Designing a minibinder against a Flavobacteriaceae toxin

The target is a toxin from Flavobacteriaceae, or possibly one domain of it.

Target sequence: MTYTLSLLARNDLSNIWEFTLEHWSSDQADKYIREIIEAIEKLCDNPQSGVDYSMVREGYGGIKVKSHMVFYRNAEGNKILIIRCATPKNGCQKQVGQITKFK

Starting binder: NNSDDDDDLEMFIQFVLDVLQDEFKSEEDVREFFEKNMLPAALKNGHEEKKVRKMFEKELEIMKNQ

Modelled complex:
């Protein structure tokens, strides 16, 4: 099973990367994006591992990656479409607090 | 802990309302979809009904004011 990132999901990841870069470092930003991608790849290896949101709409699901949620749906051809990489309202404040202690 | 559950629930509700907003014809349609589809999904995943209803009303009001 393979995956595709929607335009919105790509923008979400870019925003996560930019925010993490601005408040921490490029190394931390790269690491965090890699962790999100690795979680998506693990989902592709085991599609049943996601949270089942089929009651909302058939084929929809989610996976949690640290404080973020990756929302996806099943697509044609044994593919998973990543729809959004959501950020919690307070998640940015947590990351900022942790980084300031390392200055 | 309640803060982490609240964040997960908030992201879920925001996602559903954002992705499906063009399918809703009225506030009544949104509320019906919540009762029939969103609430059961949230309860199945371990969220407390009282919290789910409170968060939905908050997010619906935000959406209506945009």
């Amino acid at each position: 099973m393979t995956y595709t990132l929607s335009l919105l999901a790509r923008n979400d990841l870019s925003n996560i990367w930019e925010f993490t870069l601005e408040h921490w470092s490029s190394d931390q930003a790269d690491k965090y994006i890699r962790e999100i991608i690795e979680a998506i790849e693990k989902l592709c290896d085991n599609p049943q591992s996601g949270v089942d949101y089929s009651m909302v709409r058939e084929g929809y699901g989610g996976i949690k990656v640290k404080s973020h949620m990756v929302f996806y749906r099943n697509a044609e051809g044994n593919k998973i479409l990543i729809i959004r990489c959501a950020t919690p309202k307070n998640g940015c404040q947590k990351q900022v607090g942790q980084i300031t202690k390392f200055k | 802990n309640n803060s982490d559950d609240d964040d997960d629930l908030e992201m879920f509700i925001q996602f559903v309302l954002d992705v499906l907003q063009d399918e809703f014809k009225s506030e009544e349609d949104v509320r019906e979809f919540f009762e029939k589809n969103m609430l059961p999904a949230a309860l199945k995943n371990g969220h407390e009904e009282k919290k789910v209803r409170k968060m939905f009303e908050k997010e619906l009001e935000i959406m209506k004011n945009q």

Every structure here, and every verdict on whether a substitution helps, harms or preserves binding, is computed rather than measured.

1. The model suggests that changing asparagine 37 to valine and alanine 41 to leucine, both in the binder's second helix, leaves affinity far lower than before. Asn37 hydrogen-bonds to the backbone of target Met55, whereas valine can only rest against Met55 and Val56. Leu41 reaches target Tyr53, but the binder shifts, and its Met11 and Phe12 lose touch with target Phe71. The two substitutions cannot be judged separately here.

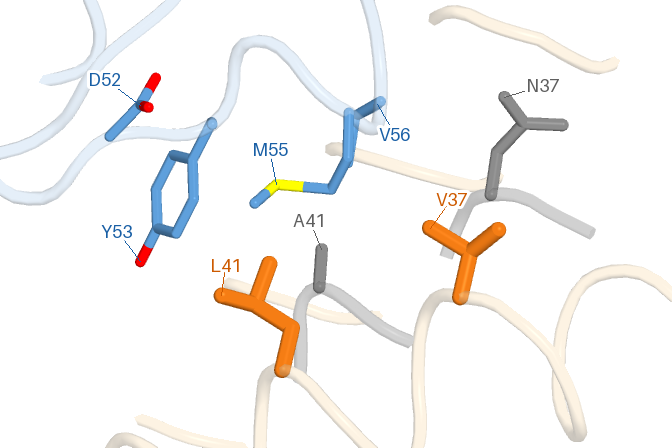
Asparagine 37 to valine and alanine 41 to leucine near target Tyr53, Met55 and Val56, with old side chains gray, new ones orange and target residues blue. The close-ups each come from a single predicted structure, whose polar contacts are dashed; the text follows the consensus of the predictions, so the two can differ.

2. The form with glutamate 10 changed to methionine and valine 16 to alanine, both in the first helix, is predicted to grip the target far less tightly. The binder's Glu10 only grazes target Lys89, while its Val16 lies against target Val56. No reliable binding arrangement emerges for the variant. Shrinking a hydrophobic contact could be costly, but so could removing an acid near a lysine.

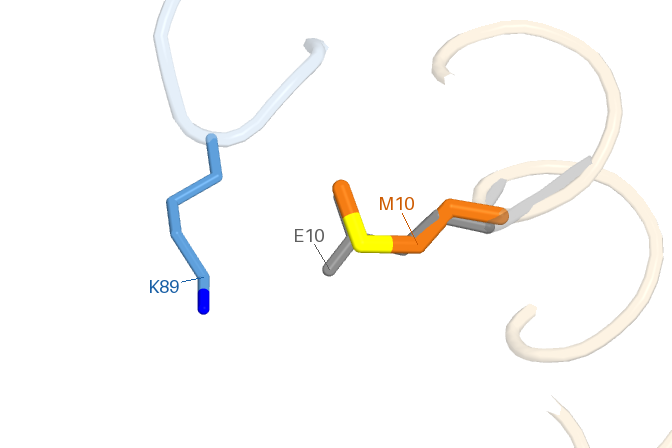
Glutamate 10 to methionine, overlaid on the earlier pose, near target Lys89.

3. For the phenylalanine 12 to isoleucine variant, the modelled interface binds far worse. Phe12 projects from the binder's first helix into a hydrophobic patch formed by target Tyr53, Val56 and Phe71. With isoleucine, the binder cannot be placed with confidence. The shorter, branched side chain probably cannot span the surface that a flat ring covers.

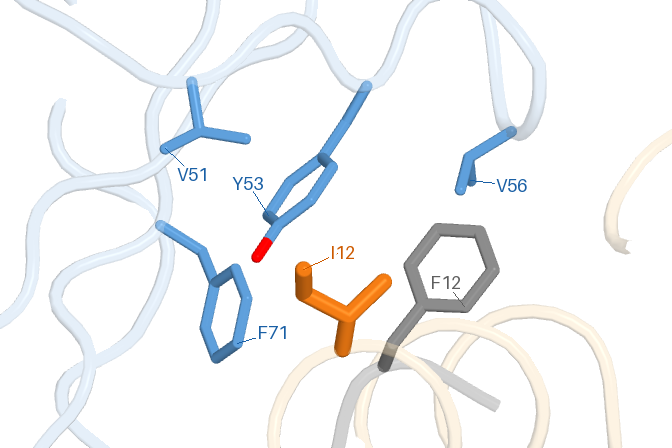
Phenylalanine 12 to isoleucine beside target Tyr53, Val56 and Phe71.

4. With phenylalanine 15 changed to tryptophan and valine 19 to threonine, the binder is expected to bind worse. Phe15, in the first helix, nestles among target Tyr60, Phe71, Ile83 and Arg84. Tryptophan trades Ile83 for Tyr53, the binder moves, and its Phe12 parts from target Phe71. Thr19 gives up valine's faint contact with target Tyr60 and Ile83. The larger ring may crowd the site, though its effect is not isolated.

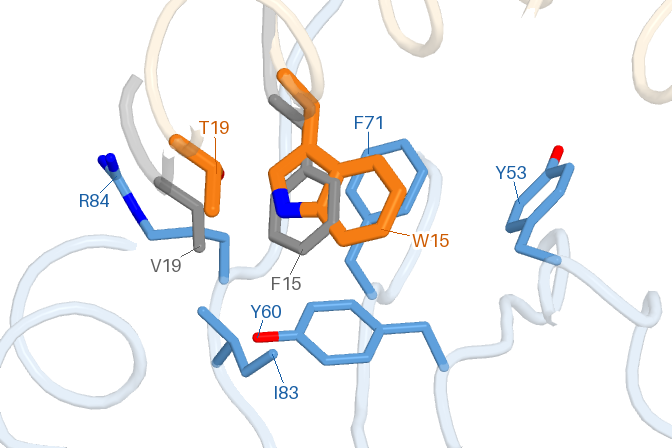
Phenylalanine 15 to tryptophan and valine 19 to threonine near target Tyr53, Tyr60, Phe71, Ile83 and Arg84.

5. The model suggests that glutamate 10 to glycine leaves affinity lower than before. The binder loses its glancing contact with target Lys89 and settles in a different position. So small a contact hardly explains the result. Glycine may loosen the first helix, or the negative charge may offer some attraction at a distance.

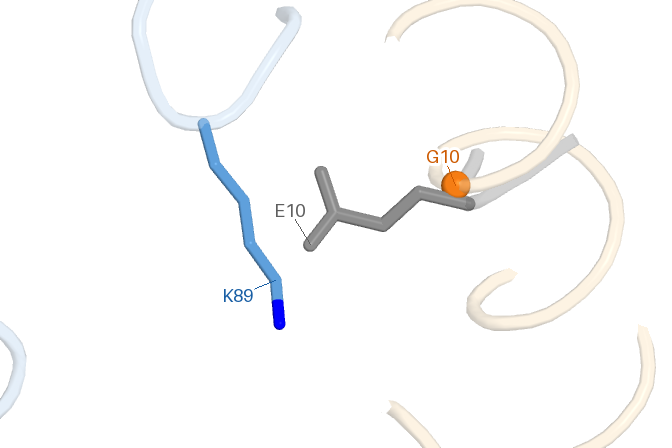
Glutamate 10 to glycine near target Lys89.

6. The phenylalanine 12 to leucine form is predicted to grip the target far less tightly. Leucine keeps contact with target Tyr53 but misses Val56 and Phe71. The binder shifts, and a new salt bridge from its Asp7 to target Lys94 does not make up the loss. Taken with the isoleucine candidate, this suggests that position 12 needs the reach and shape of the ring as well as its hydrophobicity.

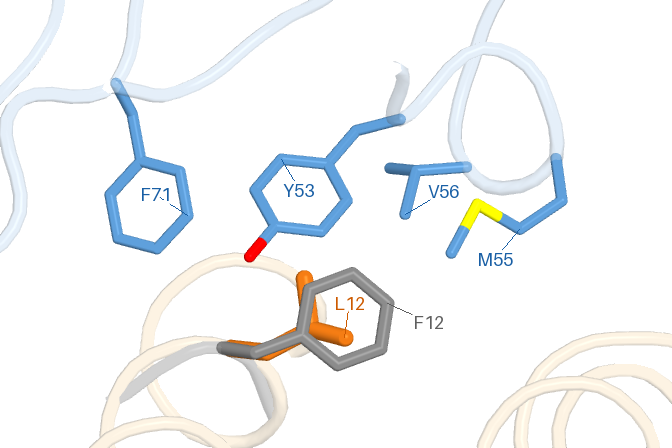
Phenylalanine 12 to leucine beside target Tyr53, Val56 and Phe71.

7. For the asparagine 45 to tyrosine variant, the computed interface binds worse. Asn45, in the binder's second helix, touches target Val51. Tyrosine keeps that contact, adds Tyr53 and hydrogen-bonds to the backbone of target Asp52. Yet the binder is displaced, and its Phe12 loses target Phe71. Gains at the rim apparently come at the expense of the central packing.

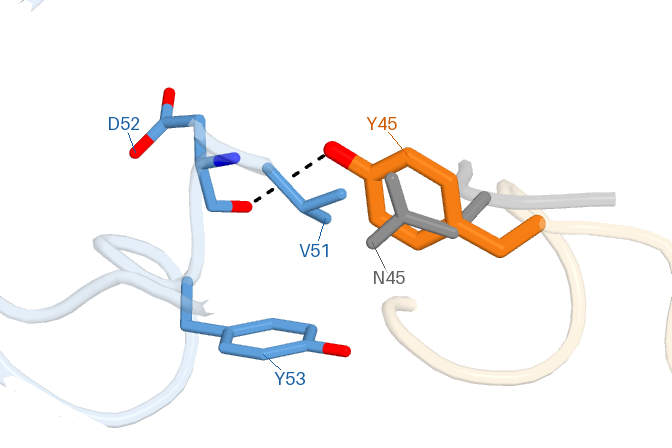
Asparagine 45 to tyrosine beside target Val51, Asp52 and Tyr53.

8. With methionine 11 changed to glutamine and lysine 44 to arginine, the binder is expected to bind far worse, and no dependable pose is found. Met11, in the first helix, fits among target Met69, Phe71, Ala86, Thr87 and Pro88, while Lys44, in the second, forms a salt bridge with target Asp52. Arginine preserves the charge, so a polar amide in methionine's largely nonpolar niche is the likelier cause, although neither substitution is tested alone.

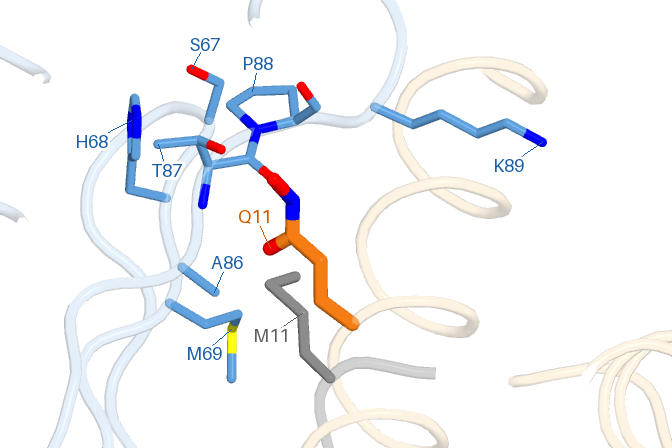
Methionine 11 to glutamine among target Met69, Ala86, Thr87 and Pro88.

9. The model suggests that changing aspartate 4 to phenylalanine and proline 40 to asparagine leaves affinity far lower than before. Asp4, at the start of the binder's first helix, only brushes target Lys64, and Pro40, in the second, rests on target Met55. The variant has no trustworthy placement, so its contacts cannot show whether the lost charge or the lost proline ring matters more.

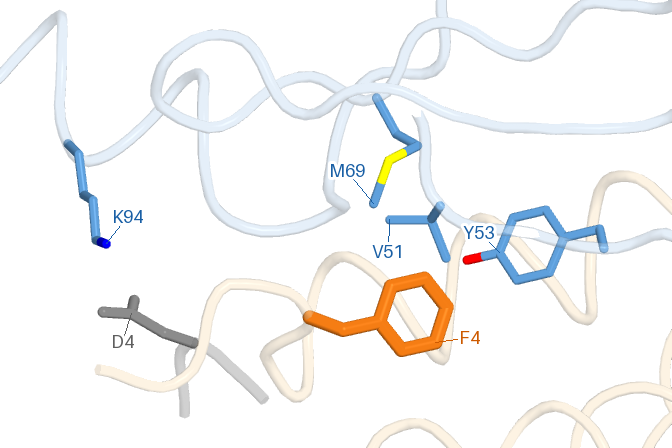
Aspartate 4 to phenylalanine, overlaid on the earlier pose, near target Val51, Tyr53, Met69 and Lys94.

10. The form with valine 19 changed to tyrosine and leucine 20 to phenylalanine is predicted to grip the target more tightly. Both original residues, late in the first helix, scarcely reach the target. Tyr19 now lies against target Tyr60 and Ile83, and Phe20 against target Val56, Arg57 and Tyr60, although the binder's Phe15 loses Tyr60. The larger side chains seem to fill vacant space. Both are carried forward in what becomes the best design so far.

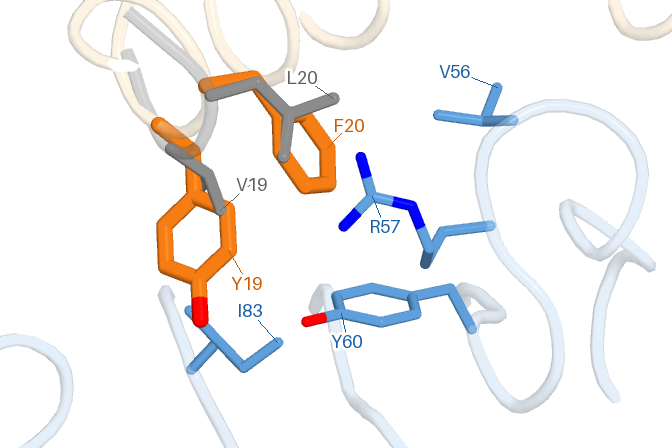
Valine 19 to tyrosine and leucine 20 to phenylalanine beside target Val56, Arg57, Tyr60 and Ile83.

11. For the variant with phenylalanine 15 changed to valine and tyrosine 19 to phenylalanine, the modelled interface binds far worse than that of the best design so far. Val15 keeps target Phe71 and picks up Met69 but abandons Ile83 and Arg84. Phe19 retains target Tyr60 and Ile83 and adds Phe71. The binder moves, gaining scattered contacts while its Met11 leaves target Ala86 and Thr87. Losing the ring at position 15 is the more plausible cause, but it is not isolated.

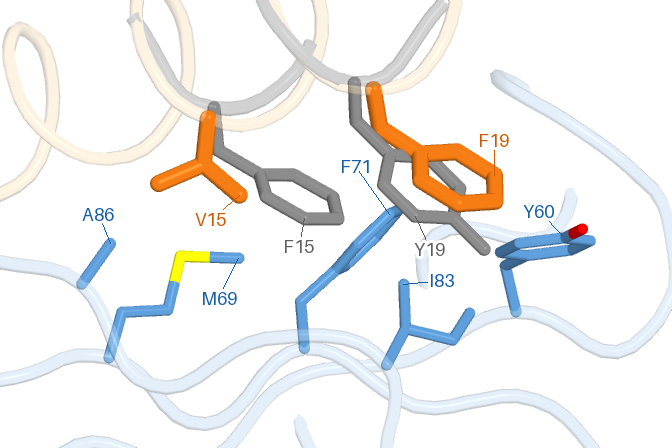
Phenylalanine 15 to valine and tyrosine 19 to phenylalanine, with the old binder overlaid on the new pose, near target Tyr60, Met69, Phe71 and Ile83.

12. With alanine 41 changed to tyrosine, the binder is expected to bind far worse. Alanine only skims target Met55 and Val56, whereas tyrosine presses on Tyr53 and Met55. The binder shifts, and its Lys44 loses both Met55 and the salt bridge to target Asp52. The gap beneath the second helix is probably too tight for this rigid ring.

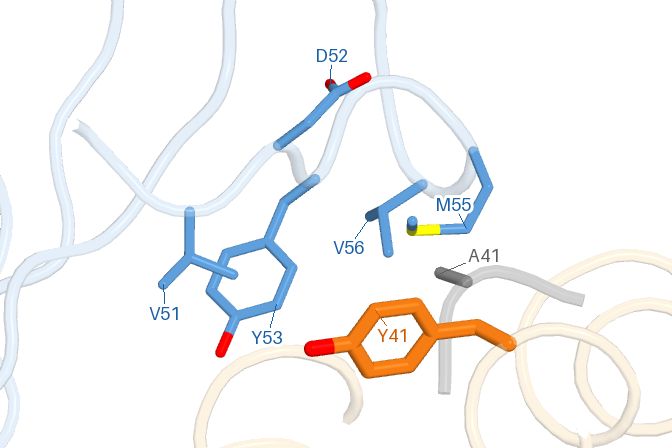
Alanine 41 to tyrosine near target Asp52, Tyr53, Met55 and Val56.

13. The model suggests that changing aspartate 4 to glutamine and methionine 11 to proline leaves affinity lower than before. Gln4 makes no lasting contact. Pro11 touches target Met69, Phe71 and Pro88 but loses methionine's hold on His68, Ala86 and Thr87. The salt bridge to target Lys64 passes from the binder's Asp8 to its Asp7. Proline is short and tends to distort helices, which may account for the decline, though the lost acid could contribute.

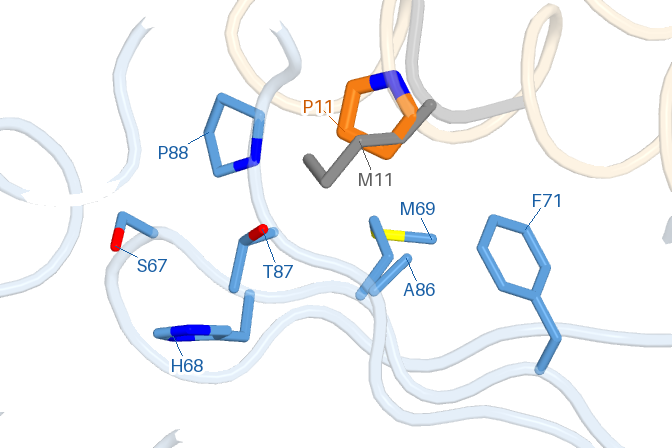
Methionine 11 to proline among target His68, Met69, Phe71, Ala86, Thr87 and Pro88.

14. The alanine 41 to leucine form is predicted to grip the target about as tightly as the best design so far, and is not adopted. Leucine gains packing against target Tyr53 and Met55, while salt bridges from binder Asp18 to target Arg84 and from binder Lys44 to target Asp52 disappear. These effects may cancel. The result casts suspicion on Val37 in the first candidate, although the binder has since changed elsewhere.

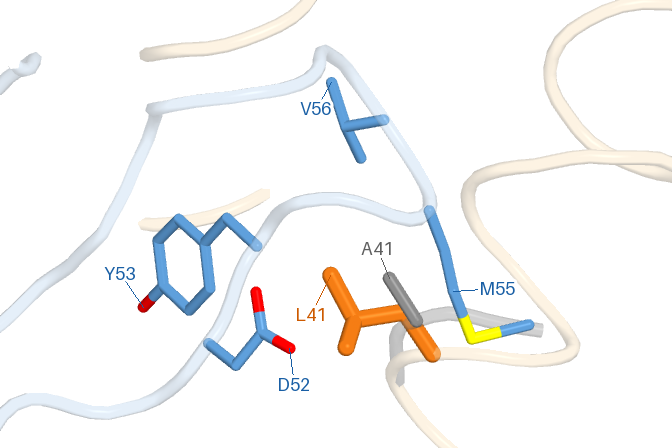
Alanine 41 to leucine near target Asp52, Tyr53, Met55 and Val56.

15. For the tyrosine 19 to glutamate variant, the computed interface binds better. Glutamate still lies against target Tyr60 and Ile83 and adds a hydrogen bond to Tyr60, while the binder's Phe15 regains contact with that same tyrosine. A slimmer side chain with a polar tip seems to suit this spot, its carbons providing packing without crowding the neighboring ring. Glu19 joins Phe20 in the best design so far.

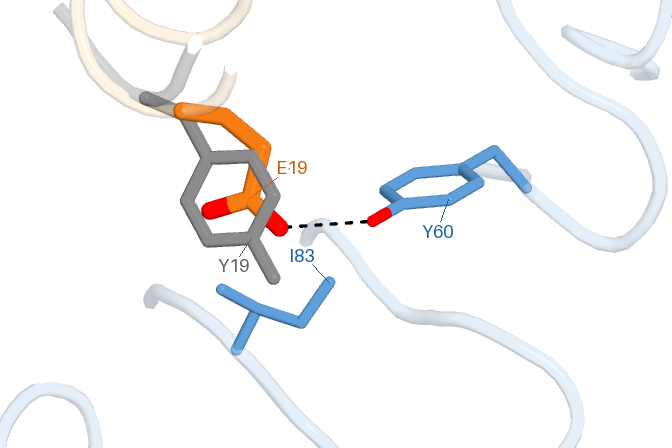
Tyrosine 19 to glutamate beside target Tyr60 and Ile83.

16. With glutamine 21 changed to alanine and valine 30 to isoleucine, the binder is expected to bind about the same. These positions, in the first and second helices respectively, have no sustained contact with the target before or after, which fits the neutral result. Neither substitution is kept.

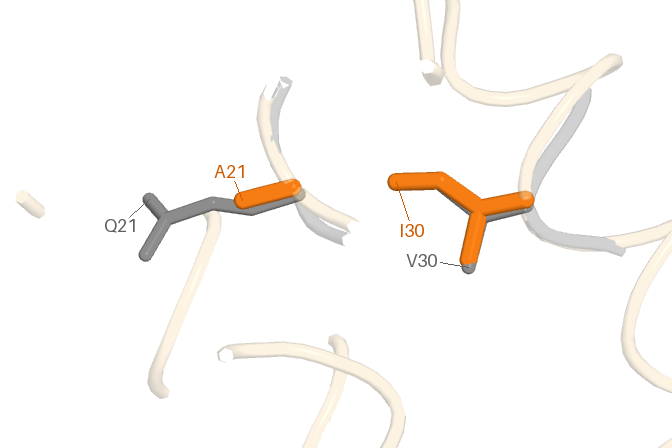
Glutamine 21 to alanine and valine 30 to isoleucine, with no target residue close enough to be drawn.

The best design overall is candidate 15, which differs from the start by valine 19 to glutamate and leucine 20 to phenylalanine. It is predicted to bind far better than the starting binder, and its interface is modelled with confidence.

Final binder: NNSDDDDDLEMFIQFVLDEFQDEFKSEEDVREFFEKNMLPAALKNGHEEKKVRKMFEKELEIMKNQ

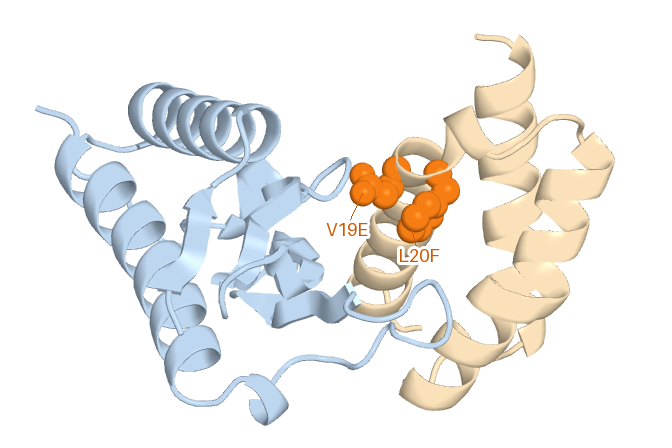
The final complex, with the target pale blue, the binder pale orange and the side chains that differ from the start as orange spheres.

The predictions favor a binder whose first helix lays a hydrophobic face across the target around Phe71. The clearest preference is for phenylalanine at position 12, spanning target Tyr53, Val56 and Phe71. Paired substitutions also support a long, nonpolar methionine at 11, reaching toward target Ala86 and Pro88, and phenylalanine at 15, beside target Ile83 and Arg84. Further along, glutamate at 19 packs against target Tyr60 and hydrogen-bonds to it. Phenylalanine at 20 covers target Val56, Arg57 and Tyr60, though its benefit is never tested alone.

Around this core, the favored design sets acids against the target's basic residues: binder Asp4 and Asp7 meet Lys94, Asp8 meets Lys64, Asp18 meets Arg84 and Glu23 meets Arg57. On the second helix, Asn37 bonds to the backbone of target Met55, Pro40 rests on that residue, and Lys44 pairs with target Asp52. The individual worth of these contacts remains uncertain.

The predictions argue against isoleucine or leucine at 12, glycine at 10 and tyrosine at 41 or 45, and more tentatively against replacing Met11 or resizing Phe15. Added bulk is favored where it fills open space, and disfavored where it moves the binder out of its seat.